Engineer: The target is 50S ribosomal protein L32 from Verrucomicrobiae, with this sequence: MATTQERNQNRSRPTKSNSERRKRQAVHRKRLVALGMDEAVVALMSSKDVRDKLKRPAKVAKEFADKK

The starting binder is this nanobody: QVQLVESGGGSVQAGGSLRLSCAASGNTDSLKFLGWFRQGPGKEREGVASIYTRKGRAYYTDSVKGRFTISQDNAKNTIYLQMNSLKPEDTAMYFCAGIKKLEKDSDVLDALYYWGRGTQVTVSS

Here is the predicted structure of the unmutated complex.
């Protein structure tokens, strides 16, 4: 995946931050599933909701430990 | 690759019902879930409902529980969204999504999802 710095000649505007942001979101969703959330529920969540849930990982783990 | 085609959108009065359809084609065996997402004017896309393709277990976001039902036609790779008791806040572009397993070889969010083009739902009061 190219960045604007590496592809100045093409005038394309994709950036490393966009690619890294998408990778980080995938990692965040995997973390929620590892904490006990159902994968189908995590798949429905927005990126903001995922980040907000990860602010309190112990709460997530407690909430879903008995409901699986 | 997977292709997803939505249909069934339209305009309806508050309290009304609509049924959306999504036909999935291509390598659909790679999908763990099919689901519905929506995006209202000026809002981020949000999940609505999803269904495990093999087991048929469904999940719903809180704002639609009791009003919307996701279902799957096991003879065809088609899912439906029955939307009852529609409210103006349900107005949005509705997208079908195919969702792959959260595995190590799926390192990027875009690699996890296939998206349809969307179908518009408008609920007037």
């Amino acid at each position: 995946m190219a960045t604007t710095q590496e592809r100045n000649q093409n005038r394309s505007r994709p950036t490393k931050s966009n690619s890294e942001r998408r990778k980080r979101q995938a990692v965040h969703r995997k973390r929620l599933v590892a904490l006990g959330m159902d994968e189908a529920v995590v798949a429905l969540m927005s990126s903001k909701d995922v980040r907000d849930k990860l602010k309190r990982p112990a709460k997530v783990a407690k909430e879903f430990a008995d409901k699986k | 690759q997977v292709q997803l085609v939505e249909s069934g959108g339209g305009s309806v009065q508050a309290g009304g019902s609509l049924r959306l359809s999504c036909a999935a084609s291509g390598n659909t065996d790679s999908l763990k879930f099919l689901g519905w997402f929506r995006q209202g004017p000026g809002k981020e896309r949000e999940g609505v409902a999803s269904i495990y393709t093999r087991k048929g277990r469904a999940y719903y976001t809180d704002s639609v529980k009791g009003r919307f039902t996701i279902s799957q036609d096991n003879a065809k790779n088609t899912i439906y969204l029955q939307m009852n008791s529609l409210k103006p806040e349900d107005t949005a572009m509705y997208f079908c999504a195919g969702i792959k397993k959260l595995e190590k070889d799926s390192d990027v969010l875009d690699a996890l999802y296939y998206w349809g083009r969307g179908t518009q739902v408008t609920v007037s009061s």

Where do they meet?

Analyst: All structures and binding effects here come from computation rather than measurement. Numbering runs sequentially along each chain, without an antibody scheme. The site is mostly helical, centred on the target's loop residue D38 and the stretch from E39 to L44. The binder's CDR1 meets target E39 and A40, its CDR2 tyrosines hydrogen-bond to D38, and its framework lies against L44. Its CDR3 reaches target K23, R29, K30, E39 and A43.

Engineer: If we introduce F33->I in the binder's CDR1, should we expect an improvement?

Analyst: Yes, an improvement is expected. Isoleucine rests against target E39 and A40, just as phenylalanine does, and binder Y52 gains a hydrogen bond to the A40 backbone. Removing the rigid ring may let neighbouring residues settle more comfortably. This variant becomes the working design.

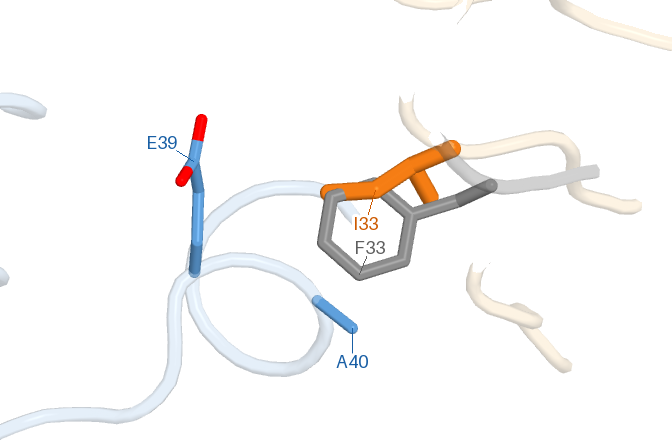
F33->I beside target E39 and A40, with the old side chain gray, the new one orange and target residues blue. Here and below, any dashes link polar atoms that lie close in one sampled model; only those that persist from model to model count as bonds in the text.

Engineer: Is complex formation favoured or disfavoured by a further substitution there, I33->M?

Analyst: Favoured, in the prediction. Methionine keeps the contacts with target E39 and A40 and extends to A43, while binder L102 picks up packing against target R29. A flexible, unbranched chain plausibly follows this shallow alanine surface better. M33 is carried forward.

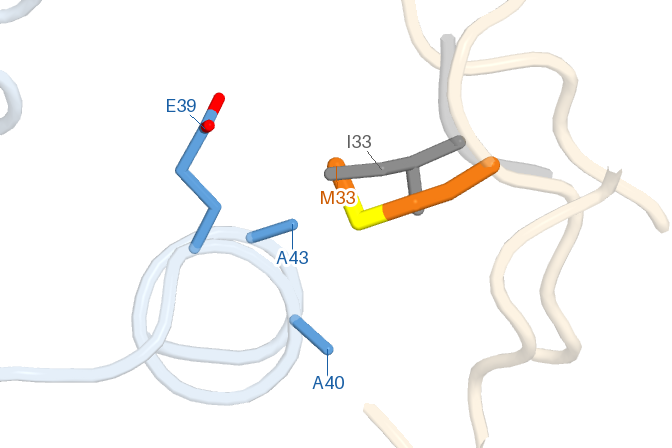
I33->M with target E39, A40 and A43.

Engineer: Compare the CDR3 variant E103->Y with the working design. Which binds more tightly?

Analyst: The working design, by a wide predicted margin. The glutamate only grazes target K30, yet with tyrosine the binder has no reliable placement. Losing a negative charge near a basic patch, or adding a bulky ring, could matter, but so faint a contact doesn't explain the decline.

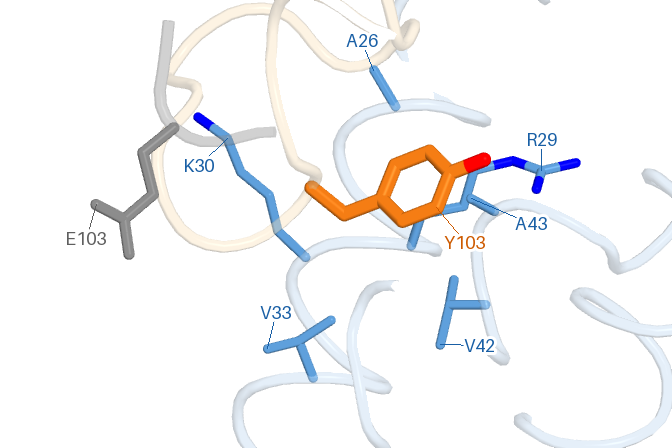
E103->Y overlaid on the earlier pose, with target residues including R29, K30 and V33.

Engineer: What would you expect S50->D, in CDR2, to do to binding strength?

Analyst: I would expect much weaker binding. Serine hydrogen-bonds to the backbone of target A40 and sits against L44, whereas the aspartate variant yields no dependable complex. The likely cost is burying a charge beside a leucine while giving up a hydrogen-bond donor. S50 stays.

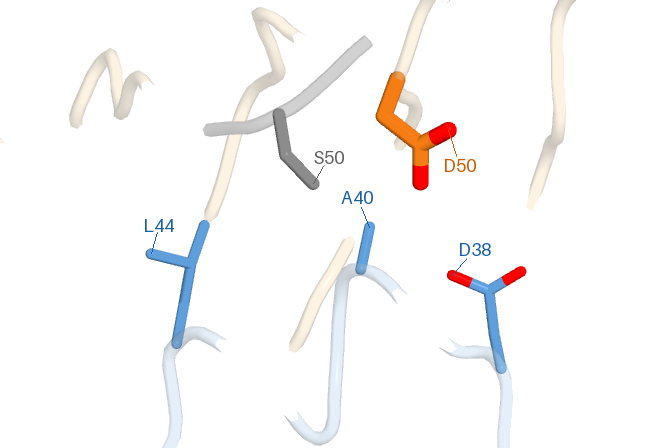
S50->D with target D38, A40 and L44.

Engineer: Should we expect L102->T, in CDR3, to improve the binder?

Analyst: No, expect a steep decline. Leucine lies against target R29, K30 and E39, and its backbone hydrogen-bonds to E39. With threonine, the binding arrangement becomes uncertain. Shorter and branched next to the backbone, threonine may cover those long side chains poorly or distort the loop. L102 is retained.

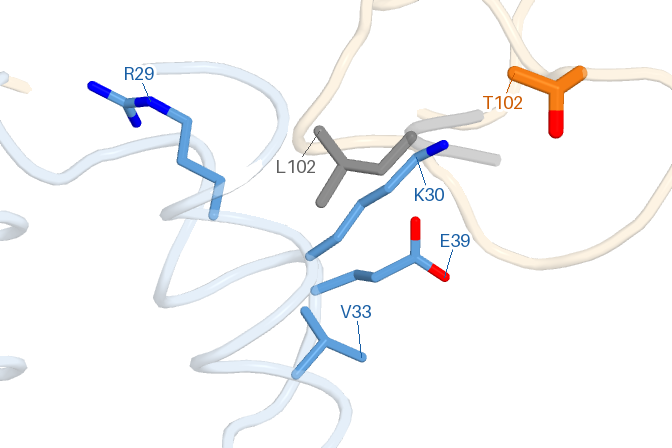
L102->T overlaid on the earlier pose, with target R29, K30, V33 and E39.

Engineer: Does S50->W favour or disfavour the complex?

Analyst: It is predicted to disfavour it strongly. Serine fits between the target's A40 backbone and L44, but no convincing fit emerges with tryptophan. Although leucine generally welcomes a hydrophobic neighbour, there is probably too little room for a double ring. The substitution is dropped.

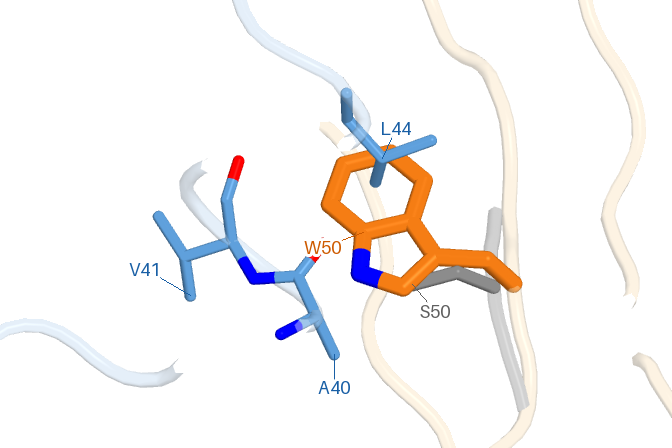
S50->W overlaid on the earlier pose, with target A40, V41 and L44.

Engineer: Which binds more tightly, the S50->R variant or the working design?

Analyst: The working design is predicted to bind far more tightly. Arginine leaves no trustworthy arrangement to replace serine's contacts with target A40 and L44. Acidic, aromatic and basic replacements all fare badly, and all are larger than serine, which suggests that size is the shared problem.

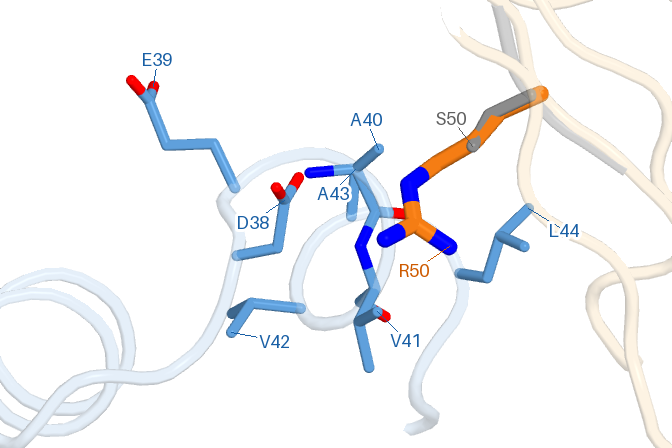
S50->R overlaid on the earlier pose, with target D38 through L44.

Engineer: What, if anything, should A111->L in CDR3 do to binding?

Analyst: Strengthen it greatly, according to the prediction. Alanine has no consistent target contact, whereas leucine packs against target A43 and its backbone hydrogen-bonds to R22. The pose shifts as well. Binder K101 gains packing and a salt bridge with target E39, and the backbone of binder S106 bonds to target K30. In exchange, binder K32 and M33 stop packing against E39, and binder L102 leaves R29. The larger hydrophobic side chain may anchor CDR3 in a better position, so the benefit probably extends beyond one contact. L111 joins the working design.

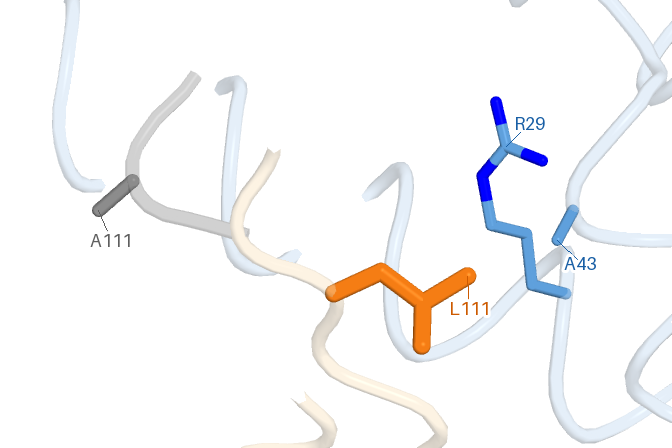
A111->L with target R29 and A43, the old binder overlaid on the new pose.

Engineer: If we introduce L112->I next door, should the binder improve?

Analyst: No, expect no meaningful change. Leucine just brushes target R22, and isoleucine rests against it more fully. The two have the same size and similar hydrophobicity, and the added contact apparently counts for little. The working design keeps L112.

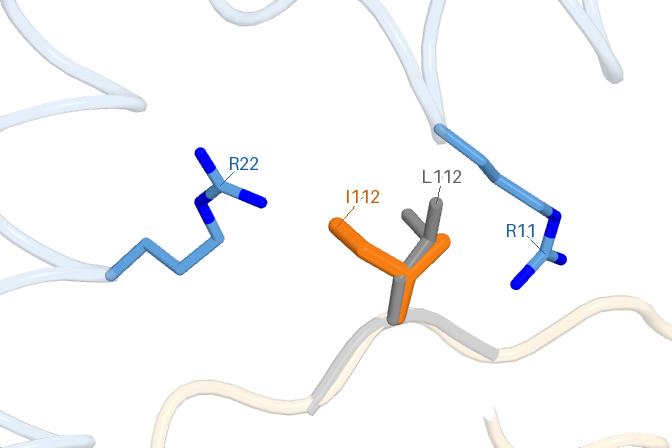
L112->I with target R11 and R22, the old binder overlaid on the new pose.

Engineer: Is complex formation helped or hindered by Y59->R in CDR2?

Analyst: Severely hindered, as modelled. Tyrosine hydrogen-bonds to target D38 and covers D38, A40 and V41. Arginine might seem a natural partner for that aspartate, but the binder adopts a different pose, with R59 against target L44 and near the like charge of R29. This patch seems to suit a flat ring with a polar tip, and Y59 stays.

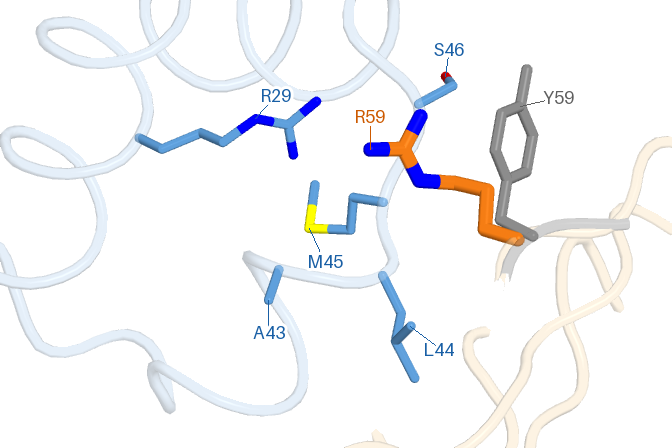
Y59->R with target R29 and A43 through S46, the old binder overlaid on the new pose.

Engineer: Between the CDR2 variant Y52->N and the working design, which holds the target better?

Analyst: The working design, and the computed gap is large. Y52 packs against target D38 and A40, hydrogen-bonding to the former and to the backbone of the latter. Asparagine makes no lasting contact, presumably because it is too short. Binder M33 regains packing on target E39, but binder L109 loses its contact with V42.

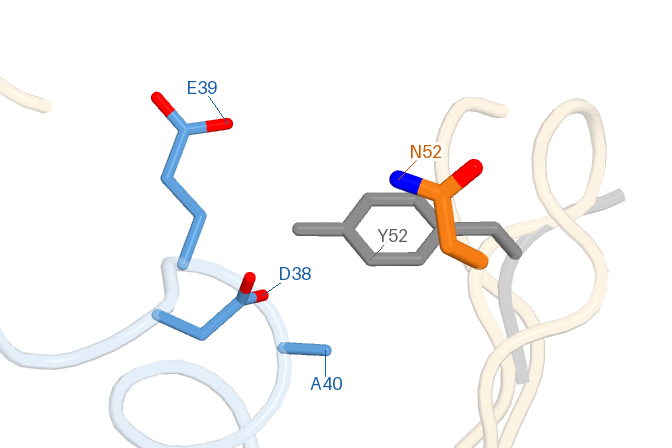
Y52->N with target D38, E39 and A40.

Engineer: What effect would you expect from Y52->F?

Analyst: Weaker binding is predicted. Phenylalanine still lies on target A40, but both hydrogen bonds and the packing against D38 disappear. This trial isolates the hydroxyl, and the milder decline than with asparagine suggests that the ring contributes too. Y52 is kept.

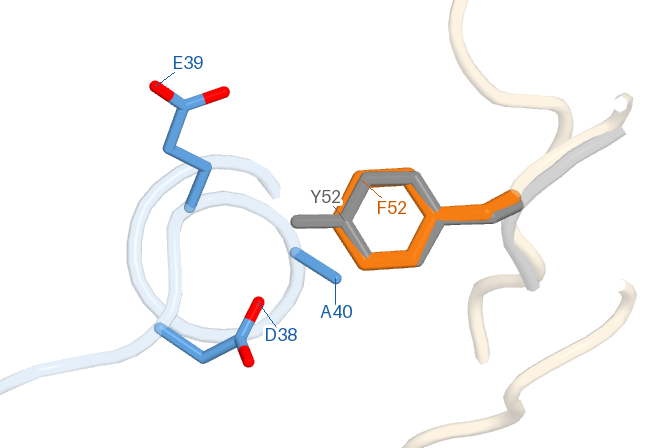
Y52->F with target D38, E39 and A40.

Engineer: Would S106->R in CDR3 be expected to improve the binder?

Analyst: No, expect about the same binding. Serine bonds to target K30 through its backbone, while arginine only skims that residue. The side chain here probably contributes little to the interface, and the working design is unchanged.

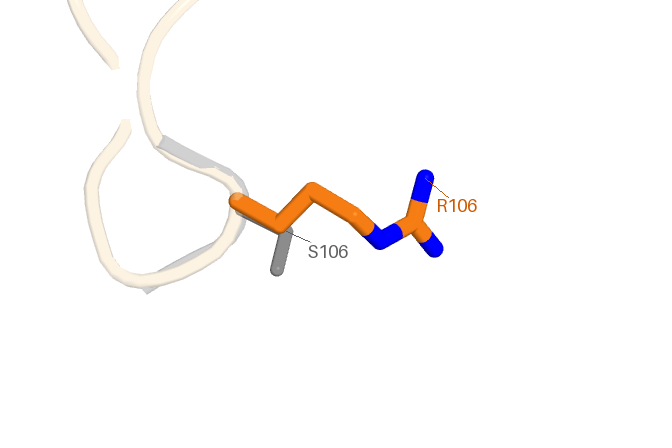
S106->R, with no target residue near enough to be drawn.

Engineer: Is the complex favoured or disfavoured by L102->Q?

Analyst: Neither, in the prediction. Since the pose shift, binder L102 has only a glancing contact with target R22, and glutamine has the same. With little packing at stake, a polar chain of similar size seems acceptable. Leucine remains.

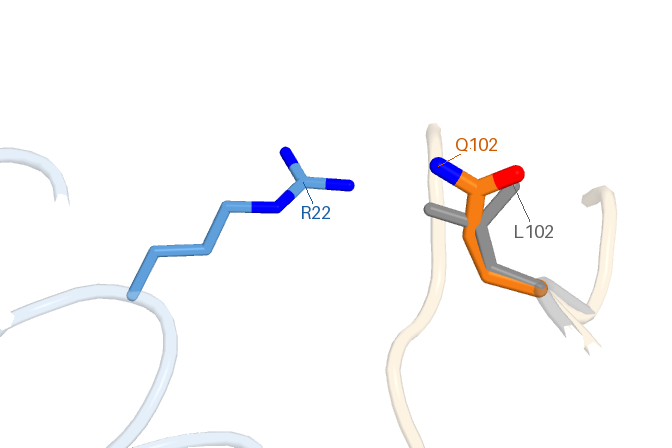
L102->Q with target R22.

Engineer: Compare L112->P with the working design. Which is the tighter binder?

Analyst: The working design, by far, as computed. Leucine hardly meets target R22, yet proline leaves the binder without a well-defined position. Proline restricts the backbone and removes its amide hydrogen, so it may disturb the neighbouring binder residues L111 and Y113, which both engage target A43. That would also fit the tolerance for isoleucine.

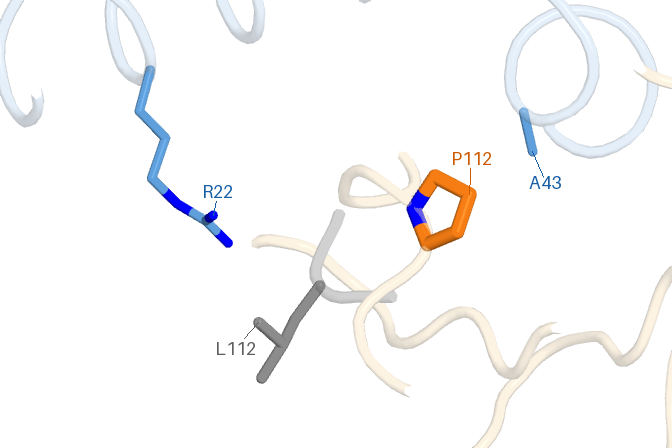
L112->P overlaid on the earlier pose, with target R22 and A43.

Engineer: What should L102->G do to the strength of binding?

Analyst: It is predicted to weaken it sharply. Leucine's light touch on target R22 goes, and so does the packing of binder K101 on target E39 and of binder D110 on target A26. Those losses suggest that glycine loosens CDR3 and unsettles other residues in the loop. It is not adopted.

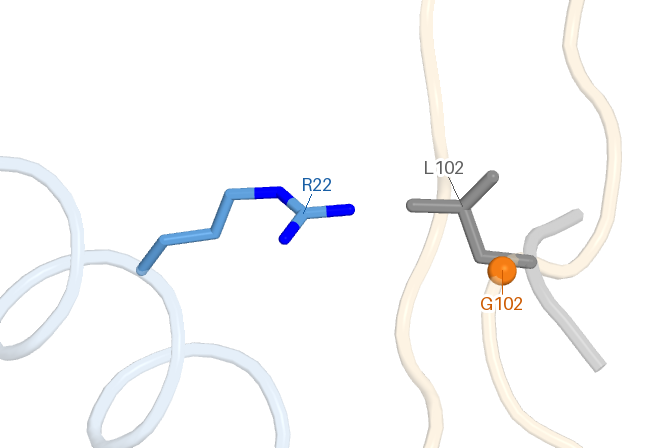
L102->G with target R22.

Engineer: If we introduce L102->Y instead, should we expect a gain?

Analyst: No real change is expected. Tyrosine lies against target R22, which leucine scarcely reaches, but brings no advantage, so L102 stays. Leucine, glutamine and tyrosine are all sizeable and unbranched next to the backbone, unlike glycine or threonine. That may suit the loop's shape, though the threonine trial belongs to the earlier pose.

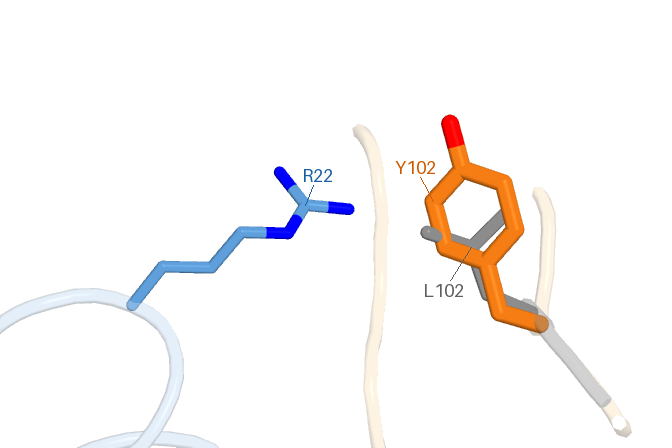
L102->Y with target R22.

Engineer: Does D110->Q in CDR3 favour or disfavour complex formation?

Analyst: Neither; predicted formation is unaffected. Aspartate forms a salt bridge with target R22 and rests on A26, while glutamine keeps only a marginal contact with A26. The salt bridge may be worth little once the cost of taking its charges out of water is paid. D110 is retained.

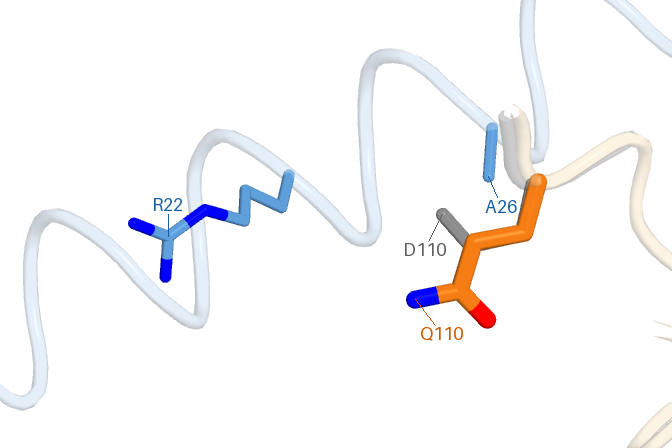
D110->Q with target R22 and A26.

Engineer: Which design comes out best overall?

Analyst: The one carrying F33->M, reached through isoleucine, and A111->L. It is predicted to bind far better than the starting nanobody, and its interface is modelled with confidence.

Its sequence is: QVQLVESGGGSVQAGGSLRLSCAASGNTDSLKMLGWFRQGPGKEREGVASIYTRKGRAYYTDSVKGRFTISQDNAKNTIYLQMNSLKPEDTAMYFCAGIKKLEKDSDVLDLLYYWGRGTQVTVSS

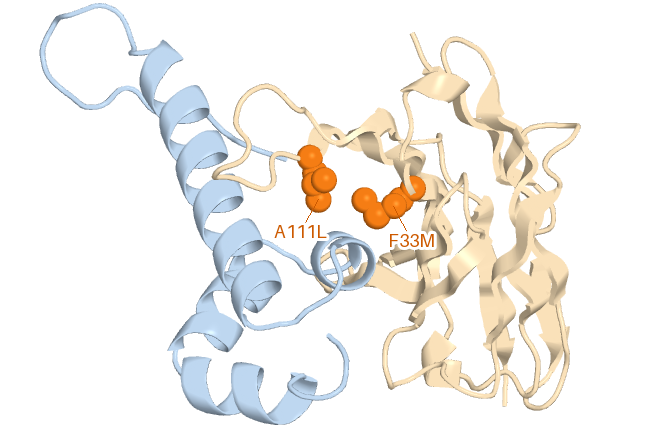
The whole final complex, with the target pale blue, the binder pale orange and the changed side chains, M33 and L111, as orange spheres.

Engineer: So what does this target want from a binder?

Analyst: The predictions favour tyrosines at binder positions 52 and 59, where they combine packing around target A40 with hydrogen bonds to D38. They favour a small serine at 50 beside target L44, a flexible methionine at 33 over A40 and A43, and leucine at 111 against A43. Around that core, binder K32 and K101 pair with target E39, and binder L109 lies against R29, K30, E39 and V42, although no trial tests those three positions.

The predictions argue against bulk or charge at binder position 50, replacing either of those tyrosines, and putting tyrosine at 103. They also disfavour glycine or threonine at 102 and proline at 112, probably because CDR3 needs to hold its shape even where it hardly touches the target.